Mutational trials of a minibinder against a glutaredoxin domain-containing protein

The target was a glutaredoxin domain-containing protein from Caudoviricetes, possibly a single domain of it, with this sequence: MMYIIYGKKDCAACDQAQKLLERKGVMHNVLKLDEDYDMEHLMEVCETLECVPPRSFPFIVKAFGLPEGEGDYALTLASLQMELGK

The site spanned target strand residues including M2, I4, N29 and L31, a helical stretch from H41 to L49, and loop residues such as M27, F64 and D72. All structures and outcomes described here were computed, not measured in an experiment.

The starting design, a 72-residue minibinder, served as the first running best: SKAFRKFLKKLRLILFHVRRAFDIIRKDIPDGEKIAAAREIVQAPKNSFKNYPESKRKIADKKIDELLAAFQ

Predicted structure:
């Protein structure tokens, strides 16, 4: 299980999500728009996960959430904070 | 077909995430533990296809195993 942060350069909320995952000791990777991915890739992720495309960054994916949980799903910073606390 | 394209899109996303997980393992996991960690982490991606027909599951397993072999 790991979290993937789809973020961008100069994004305070992306930094907050990264810091939260670092504090919790949870495996995660931070991807930056136009460095690690583009919007076409992000739209394909949303299509595959059957979720509404995000209106803001970060867009977070909980990957490999098996076997007892759901499959992969999308999170906001707010819902990440609710799952992990703080 | 539309169903096969949907499968391939899901597979491409899973492979992208497996590669990202391998990057983390290379960076953060001690050298003596890397192969074991990589073998462990691919089990959940393989389970993402558990409800697919056997022919599609075999394709997904083959592609994931190819990534694992390249990691080593």
């Amino acid at each position: 299980m790991m979290y993937i942060i789809y973020g961008k350069k100069d994004c305070a909320a992306c930094d907050q999500a990264q810091k939260l995952l670092e504090r919790k000791g949870v495996m995660h990777n931070v991807l930056k728009l136009d460095e690690d991915y583009d919007m076409e890739h992000l739209m394909e992720v949303c299509e595959t996960l059957e979720c509404v495309p995000p209106r803001s960054f970060p867009f977070i994916v909980k990957a490999f959430g098996l076997p007892e949980g759901e499959g992969d799903y999308a999170l906001t910073l707010a819902s990440l904070q609710m799952e992990l606390g703080k | 077909s539309k169903a096969f394209r949907k499968f391939l899109k899901k597979l491409r996303l899973i492979l992208f995430h497996v590669r990202r997980a391998f990057d983390i393992i290379r960076k953060d996991i001690p050298d003596g533990e890397k192969i074991a960690a990589a073998r462990e982490i691919v089990q959940a991606p393989k389970n993402s296809f558990k409800n697919y027909p056997e022919s599609k599951r075999k394709i997904a397993d083959k592609k994931i195993d190819e990534l694992l072999a390249a990691f080593q």

Its first helix supplied most of the interface. Binder K6, K9 and R12 formed salt bridges with target glutamates, while binder L13, F16, H17, V18, A21 and I24 lay across the site. From the second helix, I41 met target M27, and A44 and P45 met target F64. Every mutation below was made in the binder.

Trial 1 made F16N in the first helix. The predicted consequence was greatly weakened binding. F16 had rested against target L31 and H41, and the variant could not be placed reliably on the target. A small polar amide probably could not replace the ring's nonpolar surface. F16 stayed.

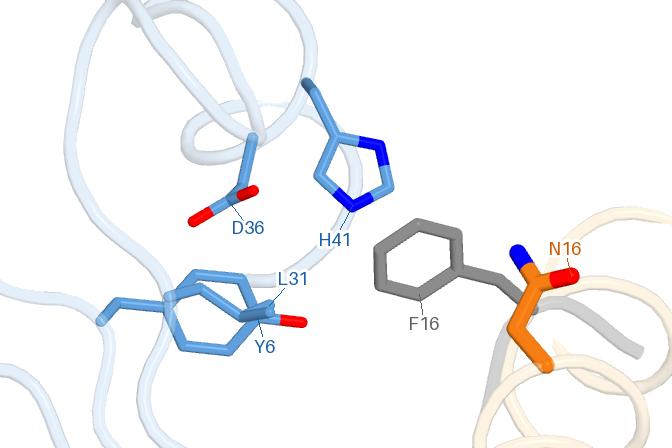
F16N beside target Y6, L31, D36 and H41, with the old side chain gray, the new one orange and target residues blue. Dashes in these pictures mark polar contacts in a single prediction; a bond that most other predictions lack is treated as absent in the text.

Trial 2 made F16Y, which was predicted to make the binder looser than the running best. Again no dependable bound arrangement emerged. Tyrosine keeps the ring, so its added hydroxyl may have been poorly accommodated near target L31 and H41. The starting design remained in place.

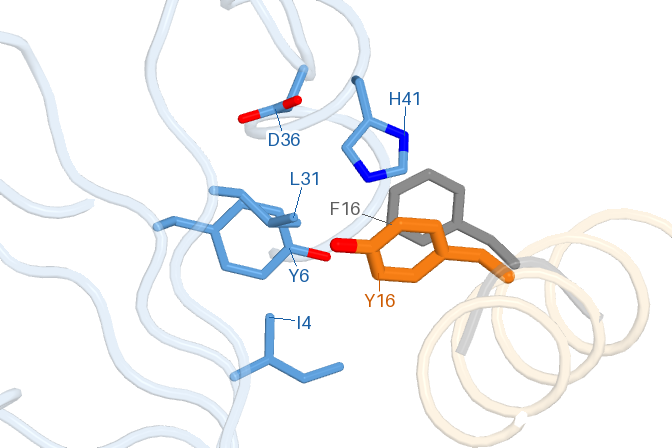
F16Y laid onto the earlier design's pose, with target I4, Y6, L31, D36 and H41.

In trial 3, R20Q, engineered into the first helix, greatly tightened modelled binding. Arginine had only grazed target M2, N29 and L31, whereas glutamine packed against target M2 and I4 and hydrogen bonded to N29. A shorter, neutral side chain plausibly suited this largely nonpolar strand surface while satisfying its amide. Elsewhere, binder K50 gained contact with target E68, and binder H17 left target I4. R20Q was carried forward.

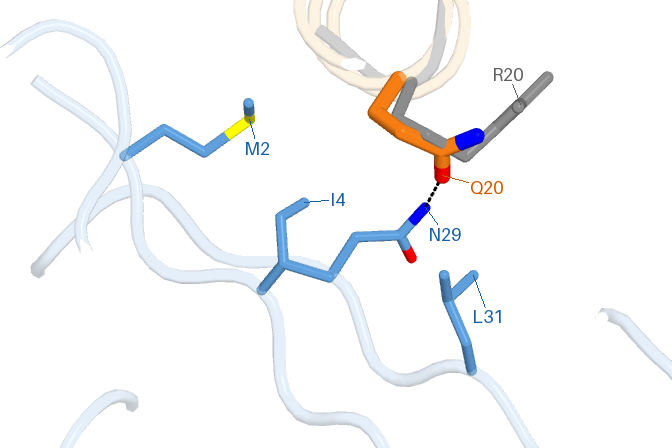
R20Q with target M2, I4, N29 and L31.

Trial 4 made K9H in the first helix, and the computed consequence was roughly preserved binding. The lysine's salt bridge to target E47 gave way to glancing contact with target E44 and T48, and binder H17 lost a hydrogen bond to target D72. Neither interaction appeared essential. The mutation was not kept.

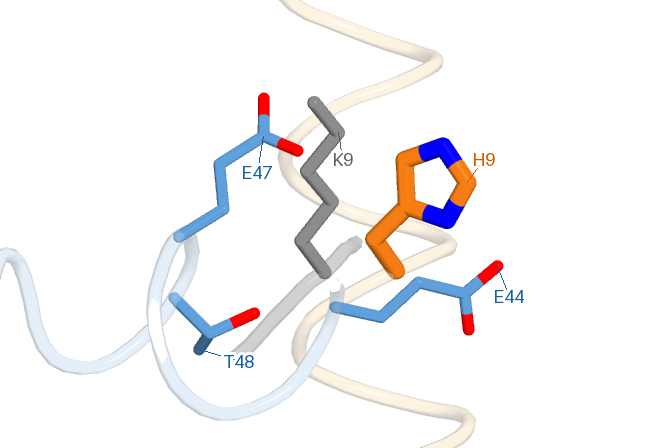
K9H with target E44, E47 and T48.

Trial 5 paired A21E with I24Q in the first helix, giving a binder expected to be far looser than the running best. A21 had touched target M2, and I24 had covered target M2, M27, H28 and N29. The variant had no trustworthy placement. Adding charge and polarity beside the methionines may have been costly, though the two effects could not be separated. Both were dropped.

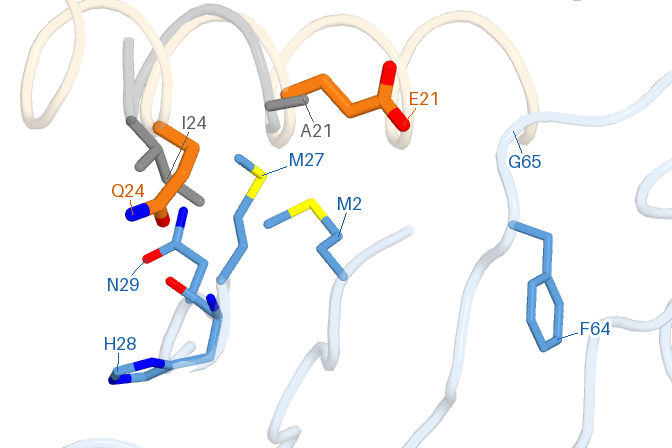
A21E and I24Q with target M2, M27, H28, N29 and F64.

In trial 6, L13V and F16L, built into the first helix together, greatly loosened predicted binding. L13 had reached target V45, T48 and L49, while valine met E44 and V45. Leucine at 16 kept target H41 but lost L31. The salt bridge from binder K6 to target E50 also disappeared, and other contacts shifted. The smaller side chains probably filled this region less well, and neither was retained.

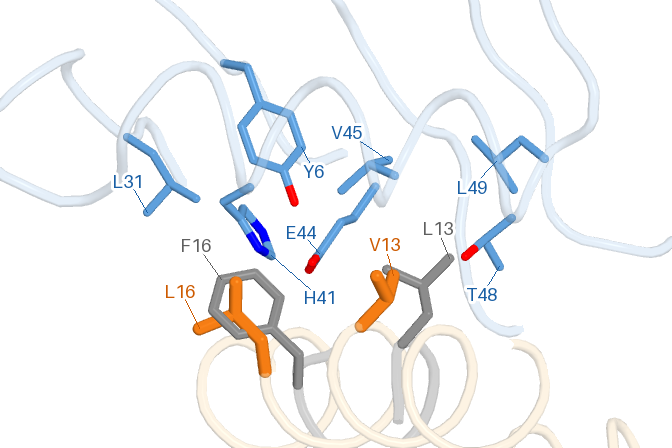
L13V and F16L with target L31, H41, E44, V45, T48 and L49.

Trial 7 made K9R, with strengthened binding as the predicted consequence. Arginine kept the salt bridge to target E47 and added packing against E47 and T48. Its longer side chain and flat charged end may have lain better along the target helix. Binder H17 lost its hydrogen bond to target D72, and binder K50 left target E68. K9R joined the running best.

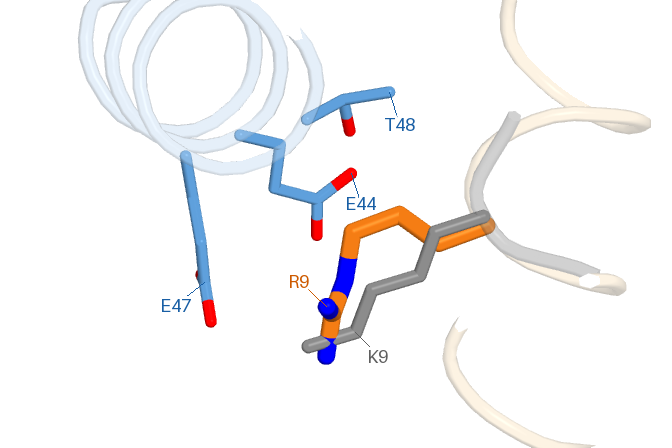
K9R with target E44, E47 and T48.

Trial 8 combined K10R and F16Y in the first helix, which made for a looser binder in the prediction. Position 10 brushed target T48 either way, with arginine also skimming target G71. Tyrosine at 16 held target H41 but lost L31. Since F16Y alone had been unfavorable in trial 2, it was the likelier cause. The pair was set aside.

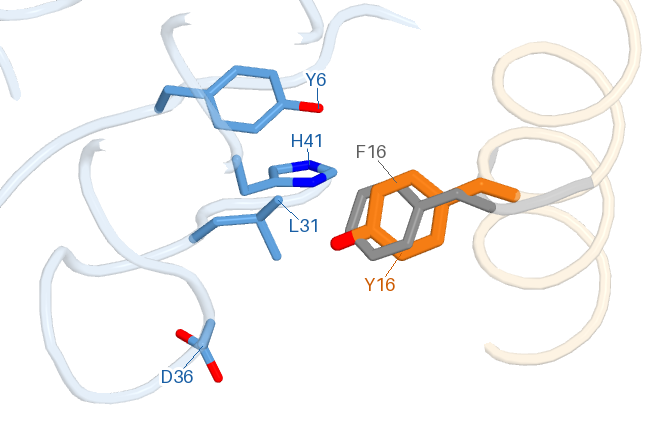
F16Y with target Y6, L31, D36 and H41.

In trial 9, H17I and I24V, introduced into the first helix, tightened computed binding. Histidine had contacted target A63 and F64, and isoleucine extended this to M2 and I4, a plausible fit for a branched nonpolar side chain. Valine at 24 kept target M27 and N29 but gave up M2 and H28, while binder I25 gained target M27. Neither mutation could be credited alone, and both were carried forward.

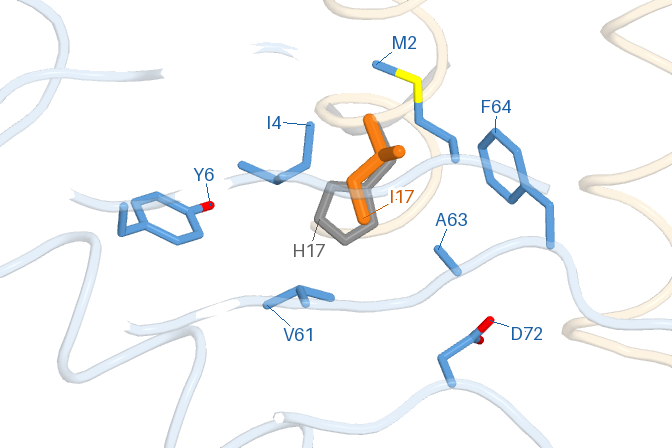
H17I with target M2, I4, A63 and F64.

Trial 10 made L13W in the first helix and P45W in the second. The modelled consequence was weakened binding. Tryptophan at 13 kept target V45 and T48, traded L49 for V61, and hydrogen bonded to target D72. At 45, proline's contact with target F64 was lost without a lasting replacement. The bulky rings may have fitted poorly at either position, despite the new hydrogen bond. Neither was kept.

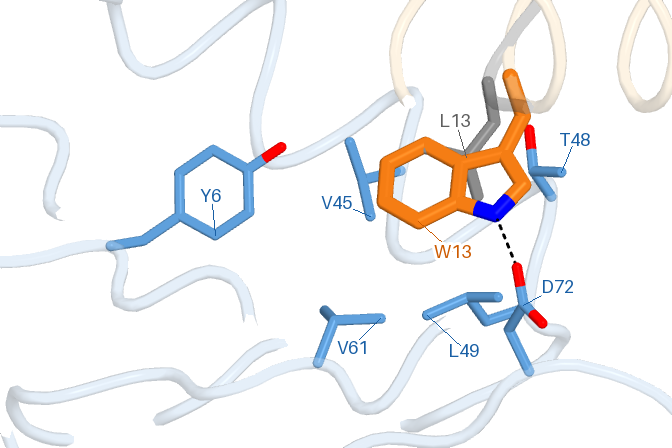
L13W with target V45, T48, L49, V61 and D72.

Trial 11 paired I17M with the second-helix mutation S48A, leaving the binder neither tighter nor looser by prediction. Methionine retained target I4, A63 and F64 but not M2. Position 48 exchanged a faint contact with target D72 for an equally faint one with F64. Most of the packing survived, which may explain the tolerance. The running best was unchanged.

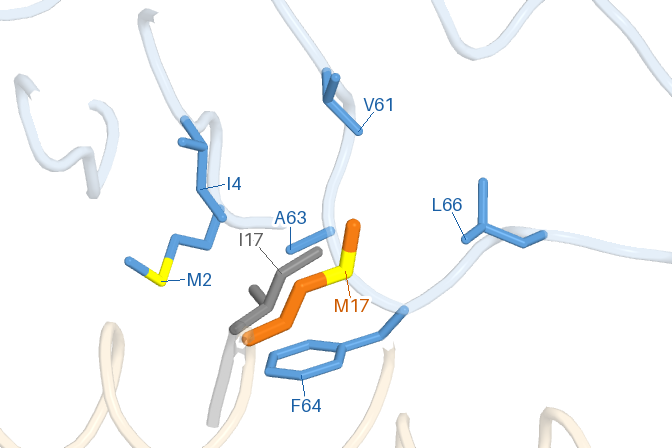
I17M with target M2, I4, A63, F64 and L66.

In trial 12, P45A in the second helix and K50L in a loop, engineered in together, tightened predicted binding. Alanine touched target F64 as proline had. Leucine at 50 lost the lysine's contact with target P67, and binder V24 left target M27. These contacts did not explain the gain. Removing proline may have steadied the helix, but that mutation was not tested alone. Both were carried forward.

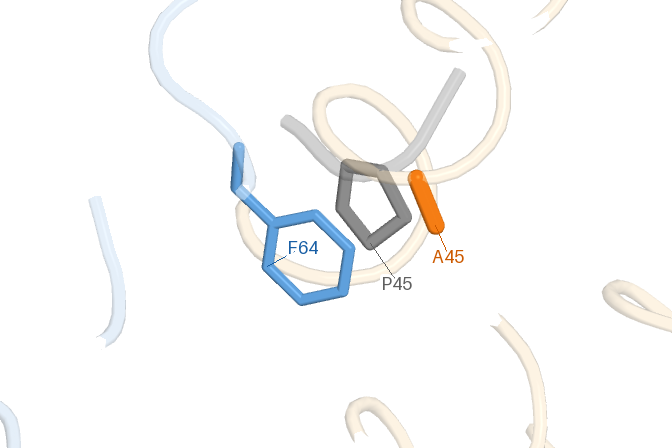
P45A with target F64.

Trial 13 made Q20M and A45V, and the expected consequence was much weaker binding. Glutamine had packed against target I4 and L31 and hydrogen bonded to N29, whereas methionine kept only I4. Valine at 45 still met target F64. Binder L13, I17 and I25 lost target V45, M2 and M27, respectively. Loss of the amide was a plausible cause, as was valine's poorer fit to a helix. Both were discarded.

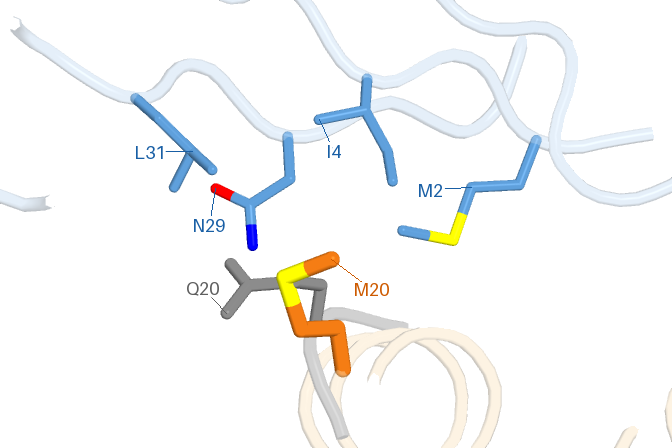
Q20M with target M2, I4, N29 and L31.

Trial 14 combined I17M with N47S in the second helix, and was predicted to give a looser binder. Methionine again lost target M2. N47 had packed against target L66 and hydrogen bonded to its backbone, but the shorter serine made no persistent contact. Binder I41 also left target M27. The tolerance of I17M in trial 11 pointed toward N47S, although the backgrounds differed. Neither was adopted.

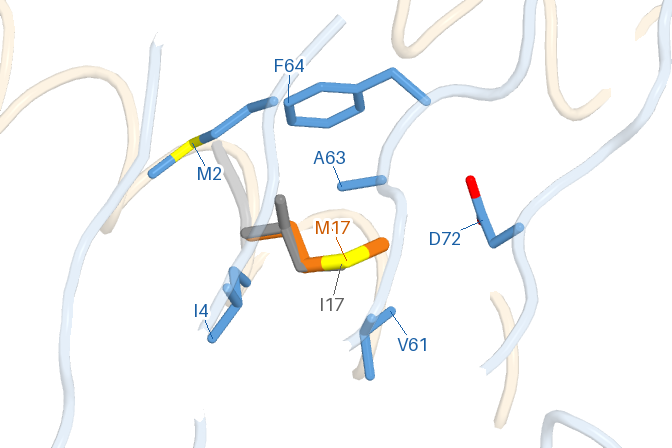
I17M with target M2, I4, A63, F64 and D72.

In trial 15, I17N, placed in the running best, roughly preserved modelled binding. Asparagine lost target M2 but kept I4, A63 and F64, and hydrogen bonded to the A63 backbone. Binder S48 gained a hydrogen bond to the backbone of target G65, while binder I41 left target M27. The polar gains may have offset the lost packing. I17 stayed.

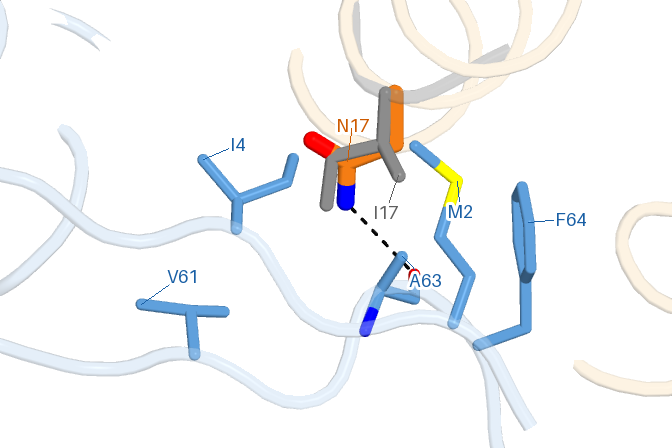
I17N with target M2, I4, V61, A63 and F64.

Trial 16 made A21L in the first helix and G32E in the second. The computed consequence was greatly weakened binding. Alanine had touched only target M2, while leucine also reached M27, H28 and F64. Among other shifts, binder I17, I25 and I41 lost target M2, M27 and F64, respectively. Position 32 had no stable target contact in either form. Leucine may have crowded out its neighbors, though an effect of G32E on the fold remained possible. Both were dropped.

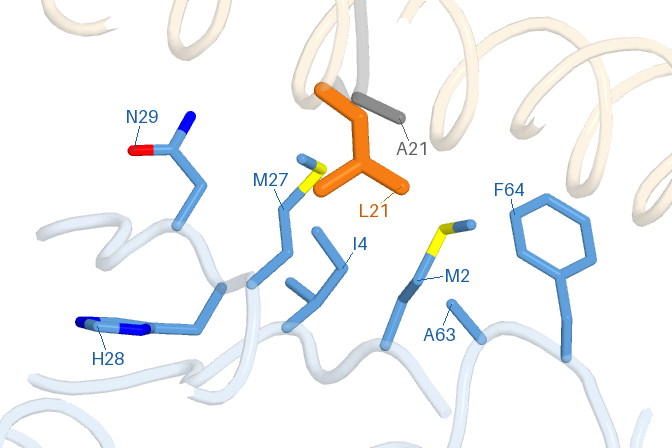
A21L with target M2, M27, H28 and F64.

Trial 17 made I25M in the first helix, which was expected to make the binder looser than the running best. Both side chains lay against target M27, so the contacts offered no explanation. The more flexible methionine might have cost more to hold in place. I25 was retained.

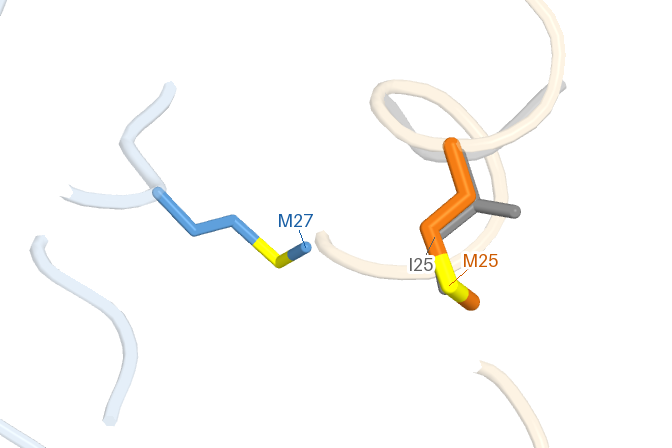
I25M with target M27.

In trial 18, Q20M and S48Y, added to the running best, greatly loosened predicted binding. Methionine packed against target I4, N29 and L31 but lacked the hydrogen bond to N29. Tyrosine replaced the serine's hydrogen bond to target D72 with packing against F64 and a bond to its backbone. Binder I14 lost target F64, binder I17 lost target M2, and binder V24 moved from target N29 to M27. The missing amide echoed trial 13, but the tyrosine's bulk could also have mattered. Neither was kept.

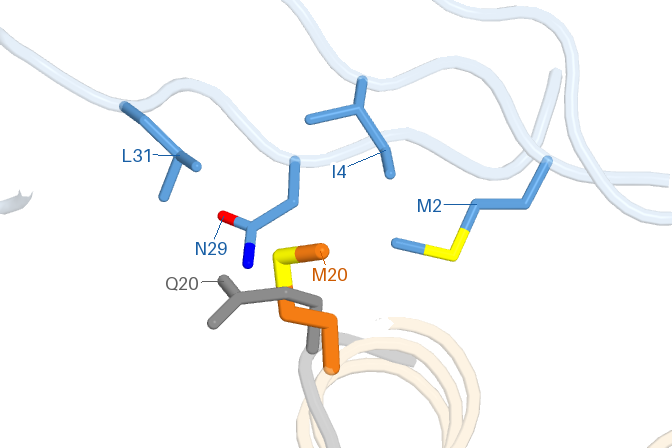
Q20M with target M2, I4, N29 and L31.

Trial 19 made I14T in the first helix and S48K in the second, with essentially preserved binding as the predicted consequence. Threonine touched target F64 as isoleucine had. Lysine exchanged the serine's hydrogen bond to target D72 for a salt bridge and packed against F64 and D72. Binder V24 gained target M27, while binder I17 and I41 lost target M2 and M27, respectively. Gains and losses seemed to balance, and the running best stood.

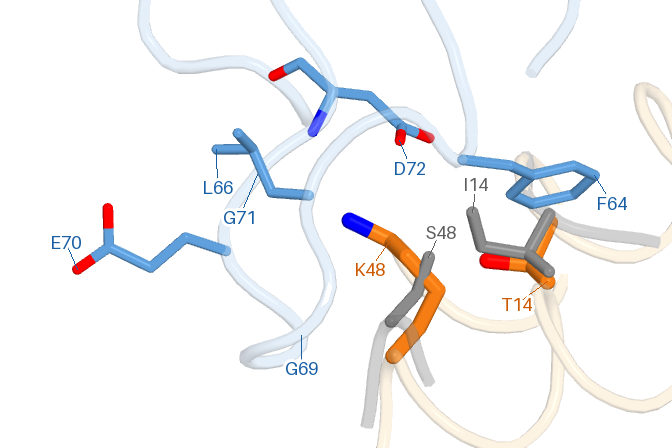
I14T and S48K with target F64, L66 and D72.

The overall best was the design from trial 12, carrying K9R, H17I, R20Q, I24V, P45A and K50L. It was predicted to bind far better than the start, with a confidently modelled interface. Its sequence was: SKAFRKFLRKLRLILFIVRQAFDVIRKDIPDGEKIAAAREIVQAAKNSFLNYPESKRKIADKKIDELLAAFQ

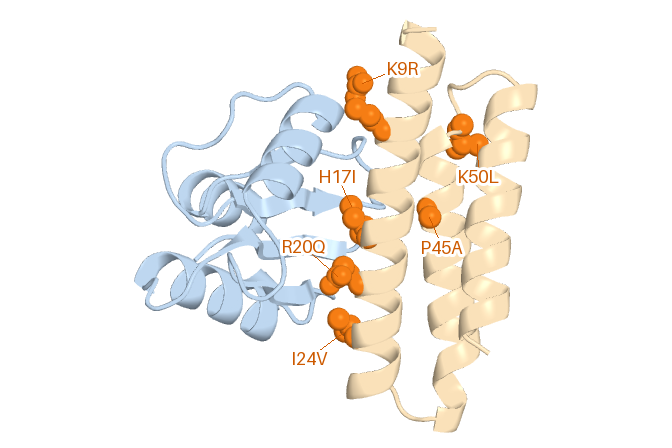
The whole final complex, with the target pale blue, the binder pale orange and side chains that differ from the start as orange spheres.

For this target, the predictions favored a closely fitted, mostly nonpolar face on the binder's first helix. Position 16 did best as phenylalanine against target L31 and H41, and position 20 as glutamine, packing on the strands and hydrogen bonding to target N29. Arginine was preferred at 9, beside target E47. Paired mutations suggested keeping leucine at 13 against the target helix and a small alanine at 21 against target M2. Isoleucine at 17 and valine at 24 were favored together, although 17 also tolerated asparagine, and isoleucine was preferred to methionine at 25.

Target F64 was surrounded by nonpolar side chains from both helices, namely binder I14, I17, V18, I41, A44 and A45. Alanine at 45 was favored jointly with leucine at 50, and asparagine at 47 appeared worth keeping for its reach to the backbone of target L66. The predictions argued against asparagine or tyrosine at 16 and arginine at 20. With less certainty, since the mutations came in pairs, they also disfavored methionine at 20, charge or bulk at 21, smaller side chains at 13 and 16, and tryptophan at 13 and 45.